Q: The target is methylenetetrahydrofolate reductase from SAR202 cluster bacterium Io17-Chloro-G9.

Target sequence: MDEGADFLVSQLFYDNTDFFKFLDRAEKAGINVPIIPGILPILSTGQIRRFTALCGAKLPAQLDQQLEKYADDDDAARELGVEYASRQVRELWDHGVPGVHFYVLNRSYSVSKILQNLALPGH

Starting nanobody, numbered sequentially along the chain: QVQLVESGGGLVQAGGSLRLSCGASGTPFINIRTGWYRQASGKQRELVASIALVGSTEYADSVKGRFTISRDNAKNTVYLQMNSLKPEDTAVYYCKAAIYSRGYINSYWGQGTQVTVSS

Predicted structure:
């Protein structure tokens, strides 16, 4: 056991092709531990814009436009976030991703709704 | 478990063409990158061409302009179109795929298909 992590969680992304780009870089770097996509459901327009700026993640233009409409309506932004993350996870699952890591930030509502939307087996 | 099967090799005269296929099957996976490698008798295996899911391709200098790599994601198949074949292209051709499945990236090799180019 030589200093390595037991697994990697990807950087945040809101375009699933960015996860595929992460896999390409990991392959080139010879990463041999499990890799799990990291999903952060959007909680508010302001919060996600701050997090994506900090992490260097890019918001797709259509998503960013929808978020601007809810800049002052955190409840609506949260529901958009649930819908969007549900589609992300379903698409990743269809490509054979075995599971995802949710960054919950002390909020369980969004993760619960995402799991309900996906009709996933009990977790 | 992912399995790779090559096909399309054979004997062809110089100047001819062949199309190799590399089919991938098994549990759900993401094929990150597939490459064709070749090994002539007594030599090291060398990269011929590769194609990544994210769009990039790479070719050995010796095959540029003659070989074209492509992928059909619906069929989980990668192709190598080999045109203007030369006797020095004679080798066993292997596909190698970097596959993400069940959280891990692993490499898989096919069994190889012989390409023989007669003068």
């Amino acid at each position: 056991m030589d200093e390595g992590a037991d697994f990697l969680v990807s950087q945040l992304f809101y375009d699933n092709t960015d996860f595929f780009k992460f896999l390409d870089r990991a392959e080139k770097a010879g990463i041999n531990v499990p890799i799990i996509p990291g999903i952060l459901p959007i909680l508010s327009t302001g919060q996600i814009r701050r997090f994506t700026a900090l992490c260097g993640a890019k918001l797709p233009a259509q998503l960013d436009q929808q978020l601007e409409k809810y800049a002052d309506d955190d409840d609506a932004a949260r529901e958009l976030g649930v819908e969007y993350a549900s589609r992300q996870v379903r698409e990743l699952w269809d490509h054979g991703v075995p599971g995802v890591h949710f960054y919950v930030l002390n909020r369980s509502y969004s993760v619960s709704k995402i799991l309900q939307n996906l009709a996933l087996p009990g977790h | 478990q992912v399995q790779l099967v090559e096909s399309g090799g054979g004997l062809v005269q110089a100047g001819g063409s062949l199309r190799l296929s590399c089919g991938a099957s098994g549990t759900p996976f993401i094929n990150i990158r597939t490459g064709w490698y070749r090994q002539a008798s007594g030599k090291q295996r060398e990269l011929v061409a590769s194609i990544a899911l994210v769009g990039s391709t790479e070719y050995a200098d010796s095959v540029k302009g003659r070989f074209t790599i492509s992928r059909d994601n619906a069929k989980n198949t990668v192709y190598l179109q080999m045109n203007s074949l030369k006797p020095e292209d004679t080798a066993v051709y292997y596909c190698k795929a970097a596959i993400y499945s069940r959280g891990y990236i692993n490499s898989y090799w096919g069994q190889g298909t012989q390409v023989t180019v007669s003068s």

All structures and binding effects here are computed, not measured.

What do the binder substitutions Pro28→Arg in CDR1 and Leu53→Tyr in CDR2 do?

A: Together they are predicted to strengthen binding, giving a new incumbent, or best design so far. Pro28 only grazes target Gly96, whereas arginine lies against Trp93 and Gly96 and hydrogen-bonds to the Trp93 and Val97 backbone. Tyr53 rests on target Phe20, as leucine did. Binder Glu58 gains a salt bridge to Lys28, while binder Arg33 loses one to Glu27. This trial cannot divide the credit.

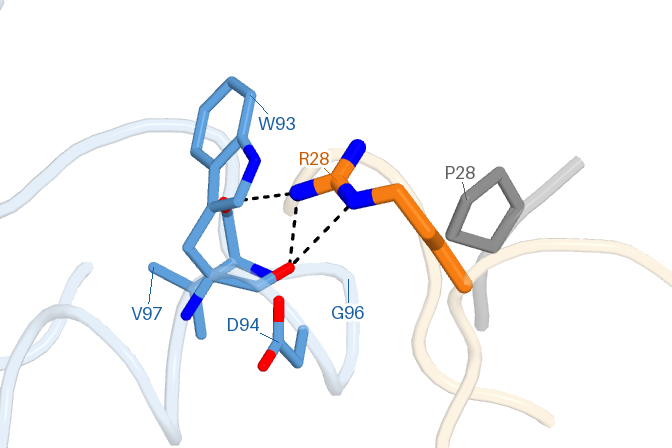
Pro28→Arg beside target Trp93, Gly96 and Val97, with the old side chain gray, the new one orange and the target blue. Dashes in these pictures mark polar contacts in a single prediction; the description keeps to bonds found in a majority of the models.

Q: What about Arg102→Lys in CDR3?

A: Predicted binding is essentially unchanged, so the incumbent stays. Arg102 shares a backbone hydrogen bond with target Gly96, while lysine only brushes Gly96 and Pro98. That bond appears dispensable.

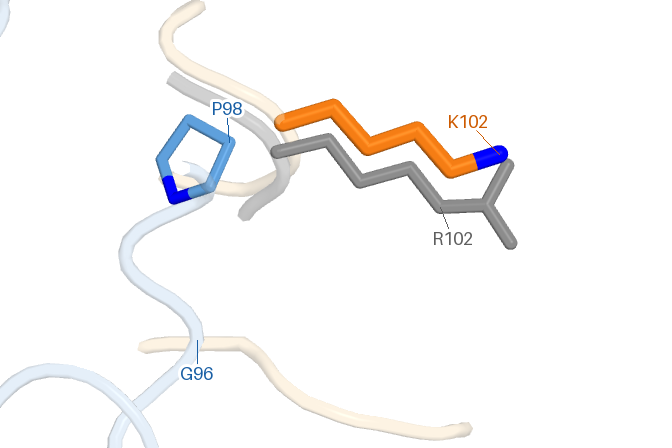
Arg102→Lys near target Gly96 and Pro98.

Q: And its neighbor, Ser101→Glu?

A: This is predicted to leave binding much as it is, and is not kept. Both residues hardly reach target Gly96, and the added charge finds no partner.

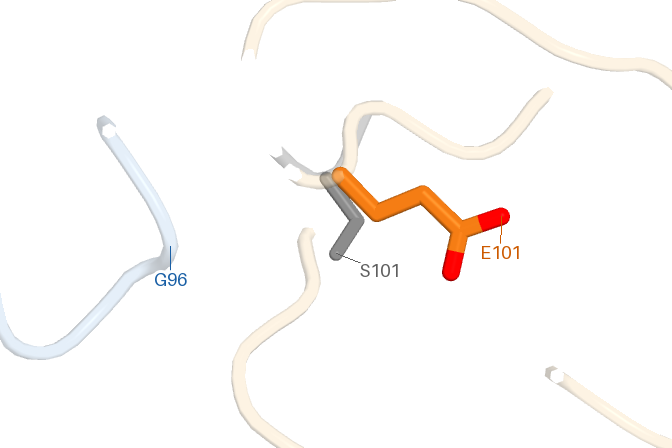
Ser101→Glu near target Gly96.

Q: How does Ile32→Val in CDR1 fare?

A: No real change is predicted, and Ile32 stays. Valine is one carbon smaller but still meets Leu23 and Asp24 on the target's helix.

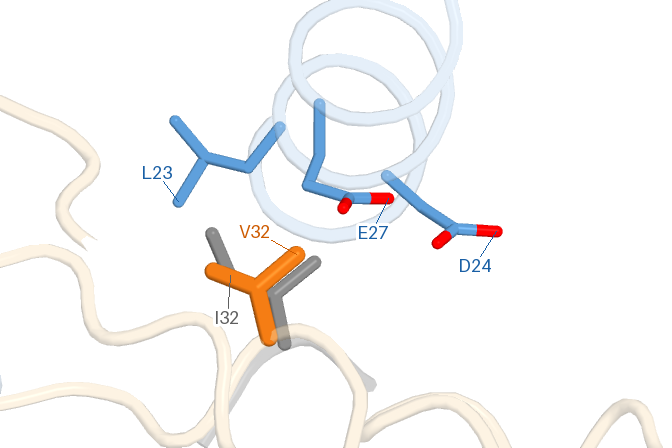
Ile32→Val with target Leu23, Asp24 and Glu27.

Q: What happens with Tyr100→Phe and Tyr104→Leu, both in CDR3?

A: The pair is predicted to be about neutral, and neither is adopted. Phe100 keeps target Phe19, Leu23 and Val97, but without a hydroxyl it loses the hydrogen bond to the Ile35 backbone. Leu104 covers target Val33 and Pro34 as tyrosine did. Preserved nonpolar contact may suffice, though a new backbone bond from binder Gly103 to Gly96 could also compensate.

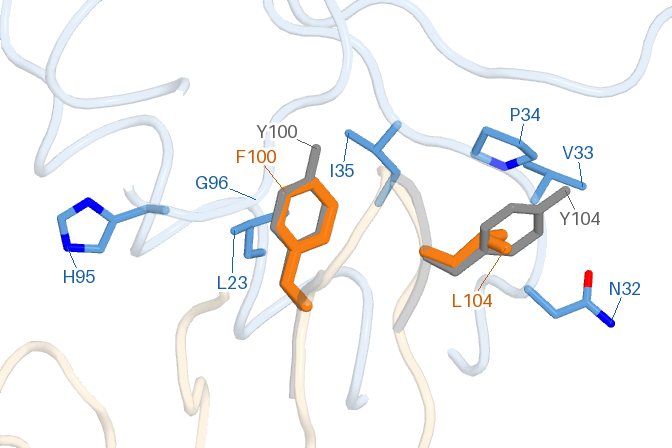
Tyr100→Phe and Tyr104→Leu with target Leu23, Val33, Pro34 and Ile35.

Q: What comes of Arg28→Pro together with Ala52→Thr in CDR2?

A: They are predicted to weaken binding, so the incumbent stands. Proline cannot donate arginine's hydrogen bonds to target Trp93 and Val97, and merely skims Asp94, His95 and Gly96. Threonine, like alanine, scarcely meets target Asp24. Binder Glu58 loses its salt bridge, while Arg33 regains one. Losing Arg28 is the likelier cause, although the substitutions are not separated.

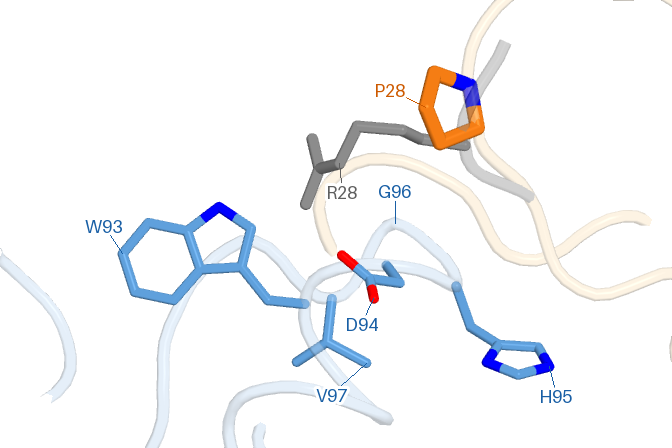
Arg28→Pro near target Trp93, Gly96 and Val97.

Q: What does Arg102→Ser do?

A: It makes little predicted difference and is set aside. Serine keeps the bond to target Gly96, which involves only backbone atoms. As with lysine, side-chain identity seems to matter little here.

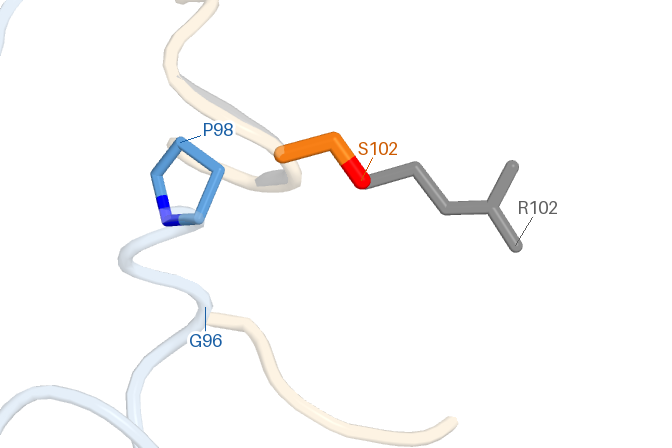
Arg102→Ser near target Gly96 and Pro98.

Q: And Arg28→Tyr?

A: Tyrosine is predicted to impair binding, so Arg28 remains. The ring makes only glancing contact with target Asp94, His95 and Gly96, and both hydrogen bonds disappear. Arginine's flexible reach and multiple donors probably suit the backbone carbonyls around this helix end.

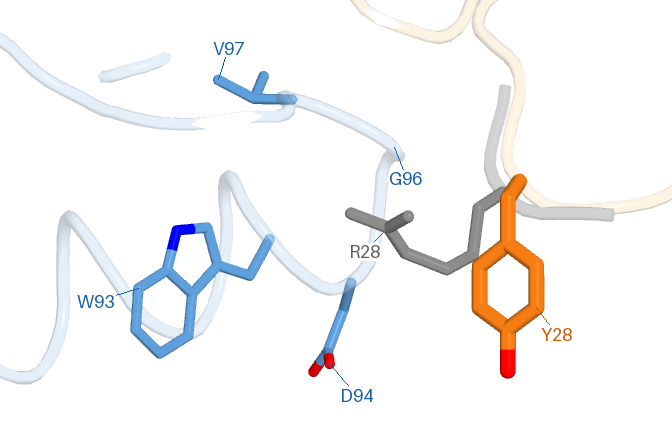
Arg28→Tyr near target Trp93, Asp94, Gly96 and Val97.

Q: How about Tyr104→Phe?

A: Binding is predicted to hold steady, and the incumbent is unchanged. Either ring lies on target Val33 and Pro34, suggesting that this nonpolar stretch of loop has little use for the hydroxyl.

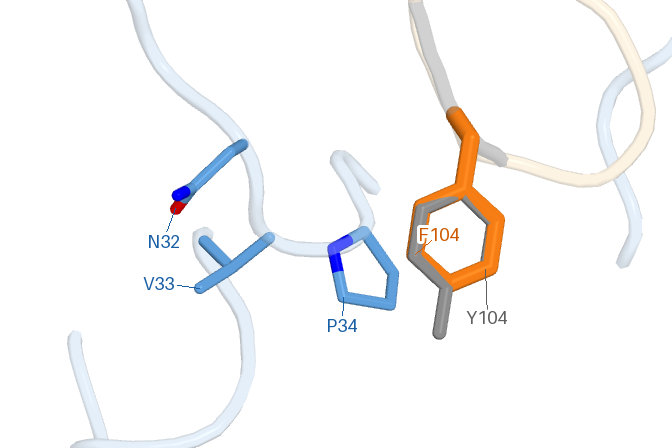
Tyr104→Phe with target Val33 and Pro34.

Q: What follows from Ile30→Leu in CDR1?

A: It is predicted to improve binding and joins the incumbent. Both isomers contact target Phe20 and His95. Around target Gly96, binder Tyr100 gains contact and Gly103 gains a backbone hydrogen bond, while Arg28 loses contact. Leucine's different branching may let the loops settle better, but the contacts give no clear explanation.

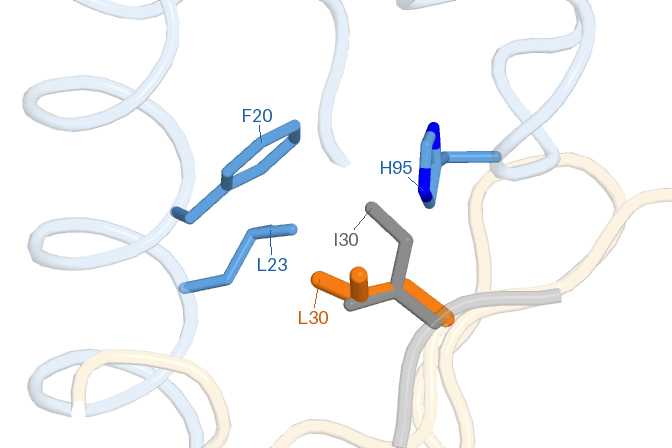
Ile30→Leu with target Phe20, Leu23 and His95.

Q: What is the effect of Ala52→Arg?

A: Arginine is predicted to strengthen binding and is carried forward. Alanine hardly reaches target Asp24, whereas arginine forms salt bridges with both Asp24 and Glu27, about a helical turn apart. It also lies against the like-charged target Lys28, and binder Arg33 gives up its bridge to Asp24. Engaging both acids plausibly outweighs those costs.

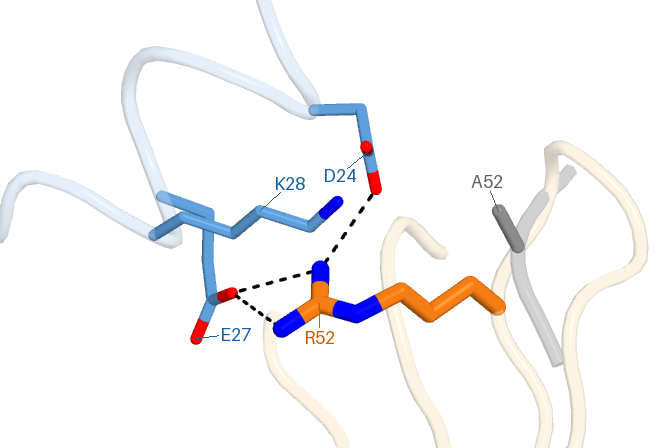
Ala52→Arg with target Asp24, Glu27 and Lys28.

Q: What about Phe29→Ile in CDR1 with Tyr100→Arg?

A: The combination is predicted to weaken binding sharply and is discarded. Position 29 goes from faint contact with the target to nothing steady. Arg100 keeps target Leu23 and Gly96 but loses Phe19, Val97 and the hydrogen bond to Ile35. The binder shifts, and its Arg28 and Leu30 lose contacts too. A charge probably suits this hydrophobic patch poorly, though Phe29 might also support its own loop.

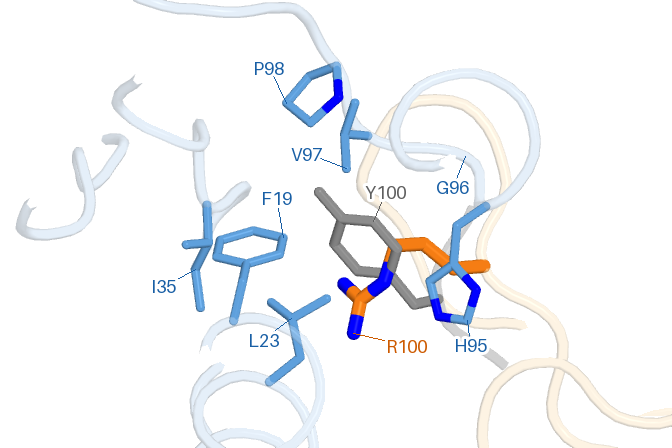
Tyr100→Arg with target Phe19, Leu23, Ile35 and Val97.

Q: And Tyr53→Ala with Ala98→Met in CDR3?

A: These are predicted to impair binding greatly, and the incumbent holds. Ala53 no longer reaches target Phe20, while Met98 contacts target Glu27 as alanine did. Binder Leu30 loses a backbone hydrogen bond to His95, and Ile32 loses contact with Glu27. Uncovering Phe20 may be costly, or methionine may crowd the interface; the trial cannot tell which.

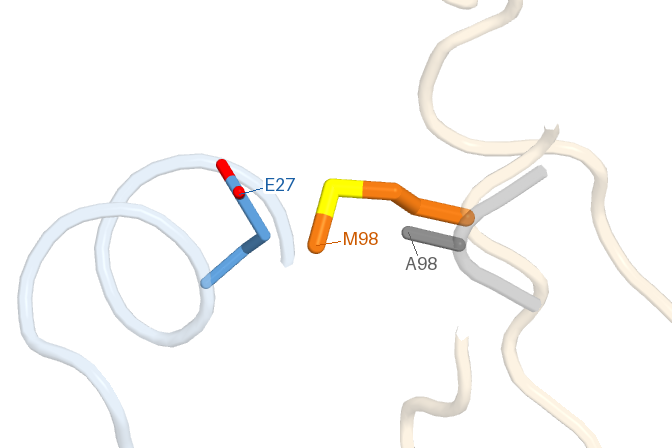
Ala98→Met beside target Glu27.

Q: How does Ile105→Tyr in CDR3 do?

A: Predicted binding stays about level, so Ile105 is retained. Tyrosine keeps the contacts with target Ala26, Glu27 and Ile35 and adds hydrogen bonds to the Leu23 and Glu27 backbone. However, binder Leu30 loses its bond to His95 and Tyr100 loses Phe19, so gains and losses may cancel.

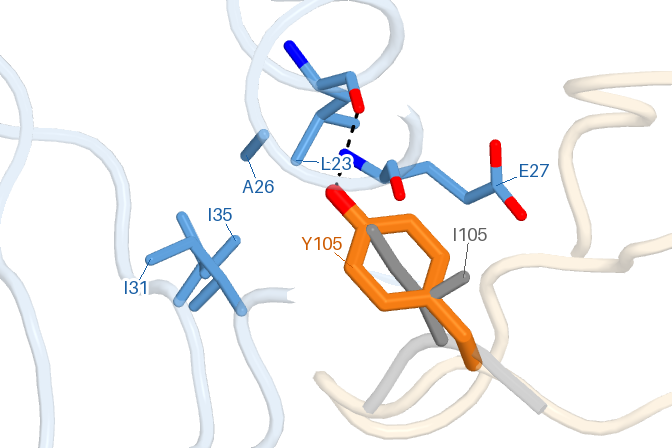
Ile105→Tyr with target Leu23, Ala26, Glu27 and Ile35.

Q: What does Arg28→Leu do?

A: Leucine is predicted to weaken binding and is not kept. It rests on target Asp94, giving up the contact with Trp93 and the hydrogen bonds to Trp93 and Val97. As with proline and tyrosine, the missing bonds are the likely reason.

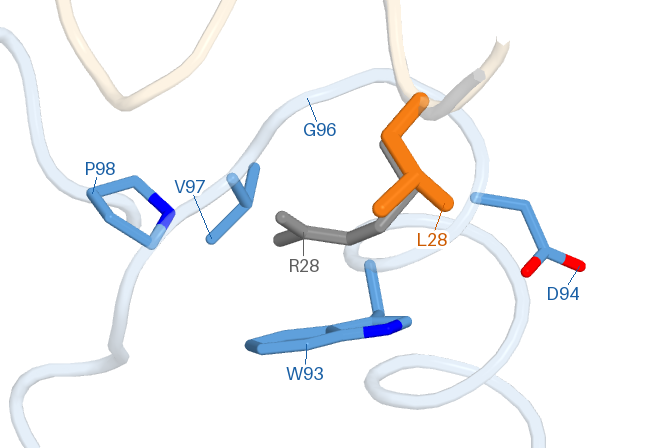
Arg28→Leu near target Trp93, Asp94 and Val97.

Q: Which design is best overall?

A: The incumbent carrying Pro28→Arg, Ile30→Leu, Ala52→Arg and Leu53→Tyr. It is predicted to bind far more strongly than the start, with a confidently modelled interface.

Final sequence: QVQLVESGGGLVQAGGSLRLSCGASGTRFLNIRTGWYRQASGKQRELVASIRYVGSTEYADSVKGRFTISRDNAKNTVYLQMNSLKPEDTAVYYCKAAIYSRGYINSYWGQGTQVTVSS

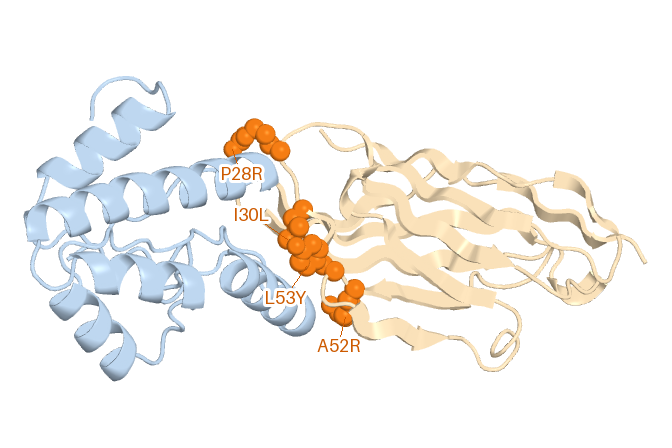
The final complex, with the target pale blue, the binder pale orange and side chains that differ from the start as orange spheres.

Q: What does this target want from a binder?

A: The predictions favor two binder arginines: one at 28, bonding to the backbone of target Trp93 and Val97, and one at 52, bridging target Asp24 and Glu27. They prefer leucine to isoleucine at 30, against target Phe20 and His95. Less certainly, because the evidence comes from paired substitutions, they favor a large side chain such as tyrosine at 53 over target Phe20, and an aromatic ring at 100 against target Phe19, Leu23 and Val97.

Binder positions 32, 104 and 105 tolerate the hydrophobic or aromatic alternatives tried, while the side chains at 101 and 102 seem to matter little. The predictions argue against giving up Arg28, and most strongly against pairing Arg100 with Ile29, or Ala53 with Met98.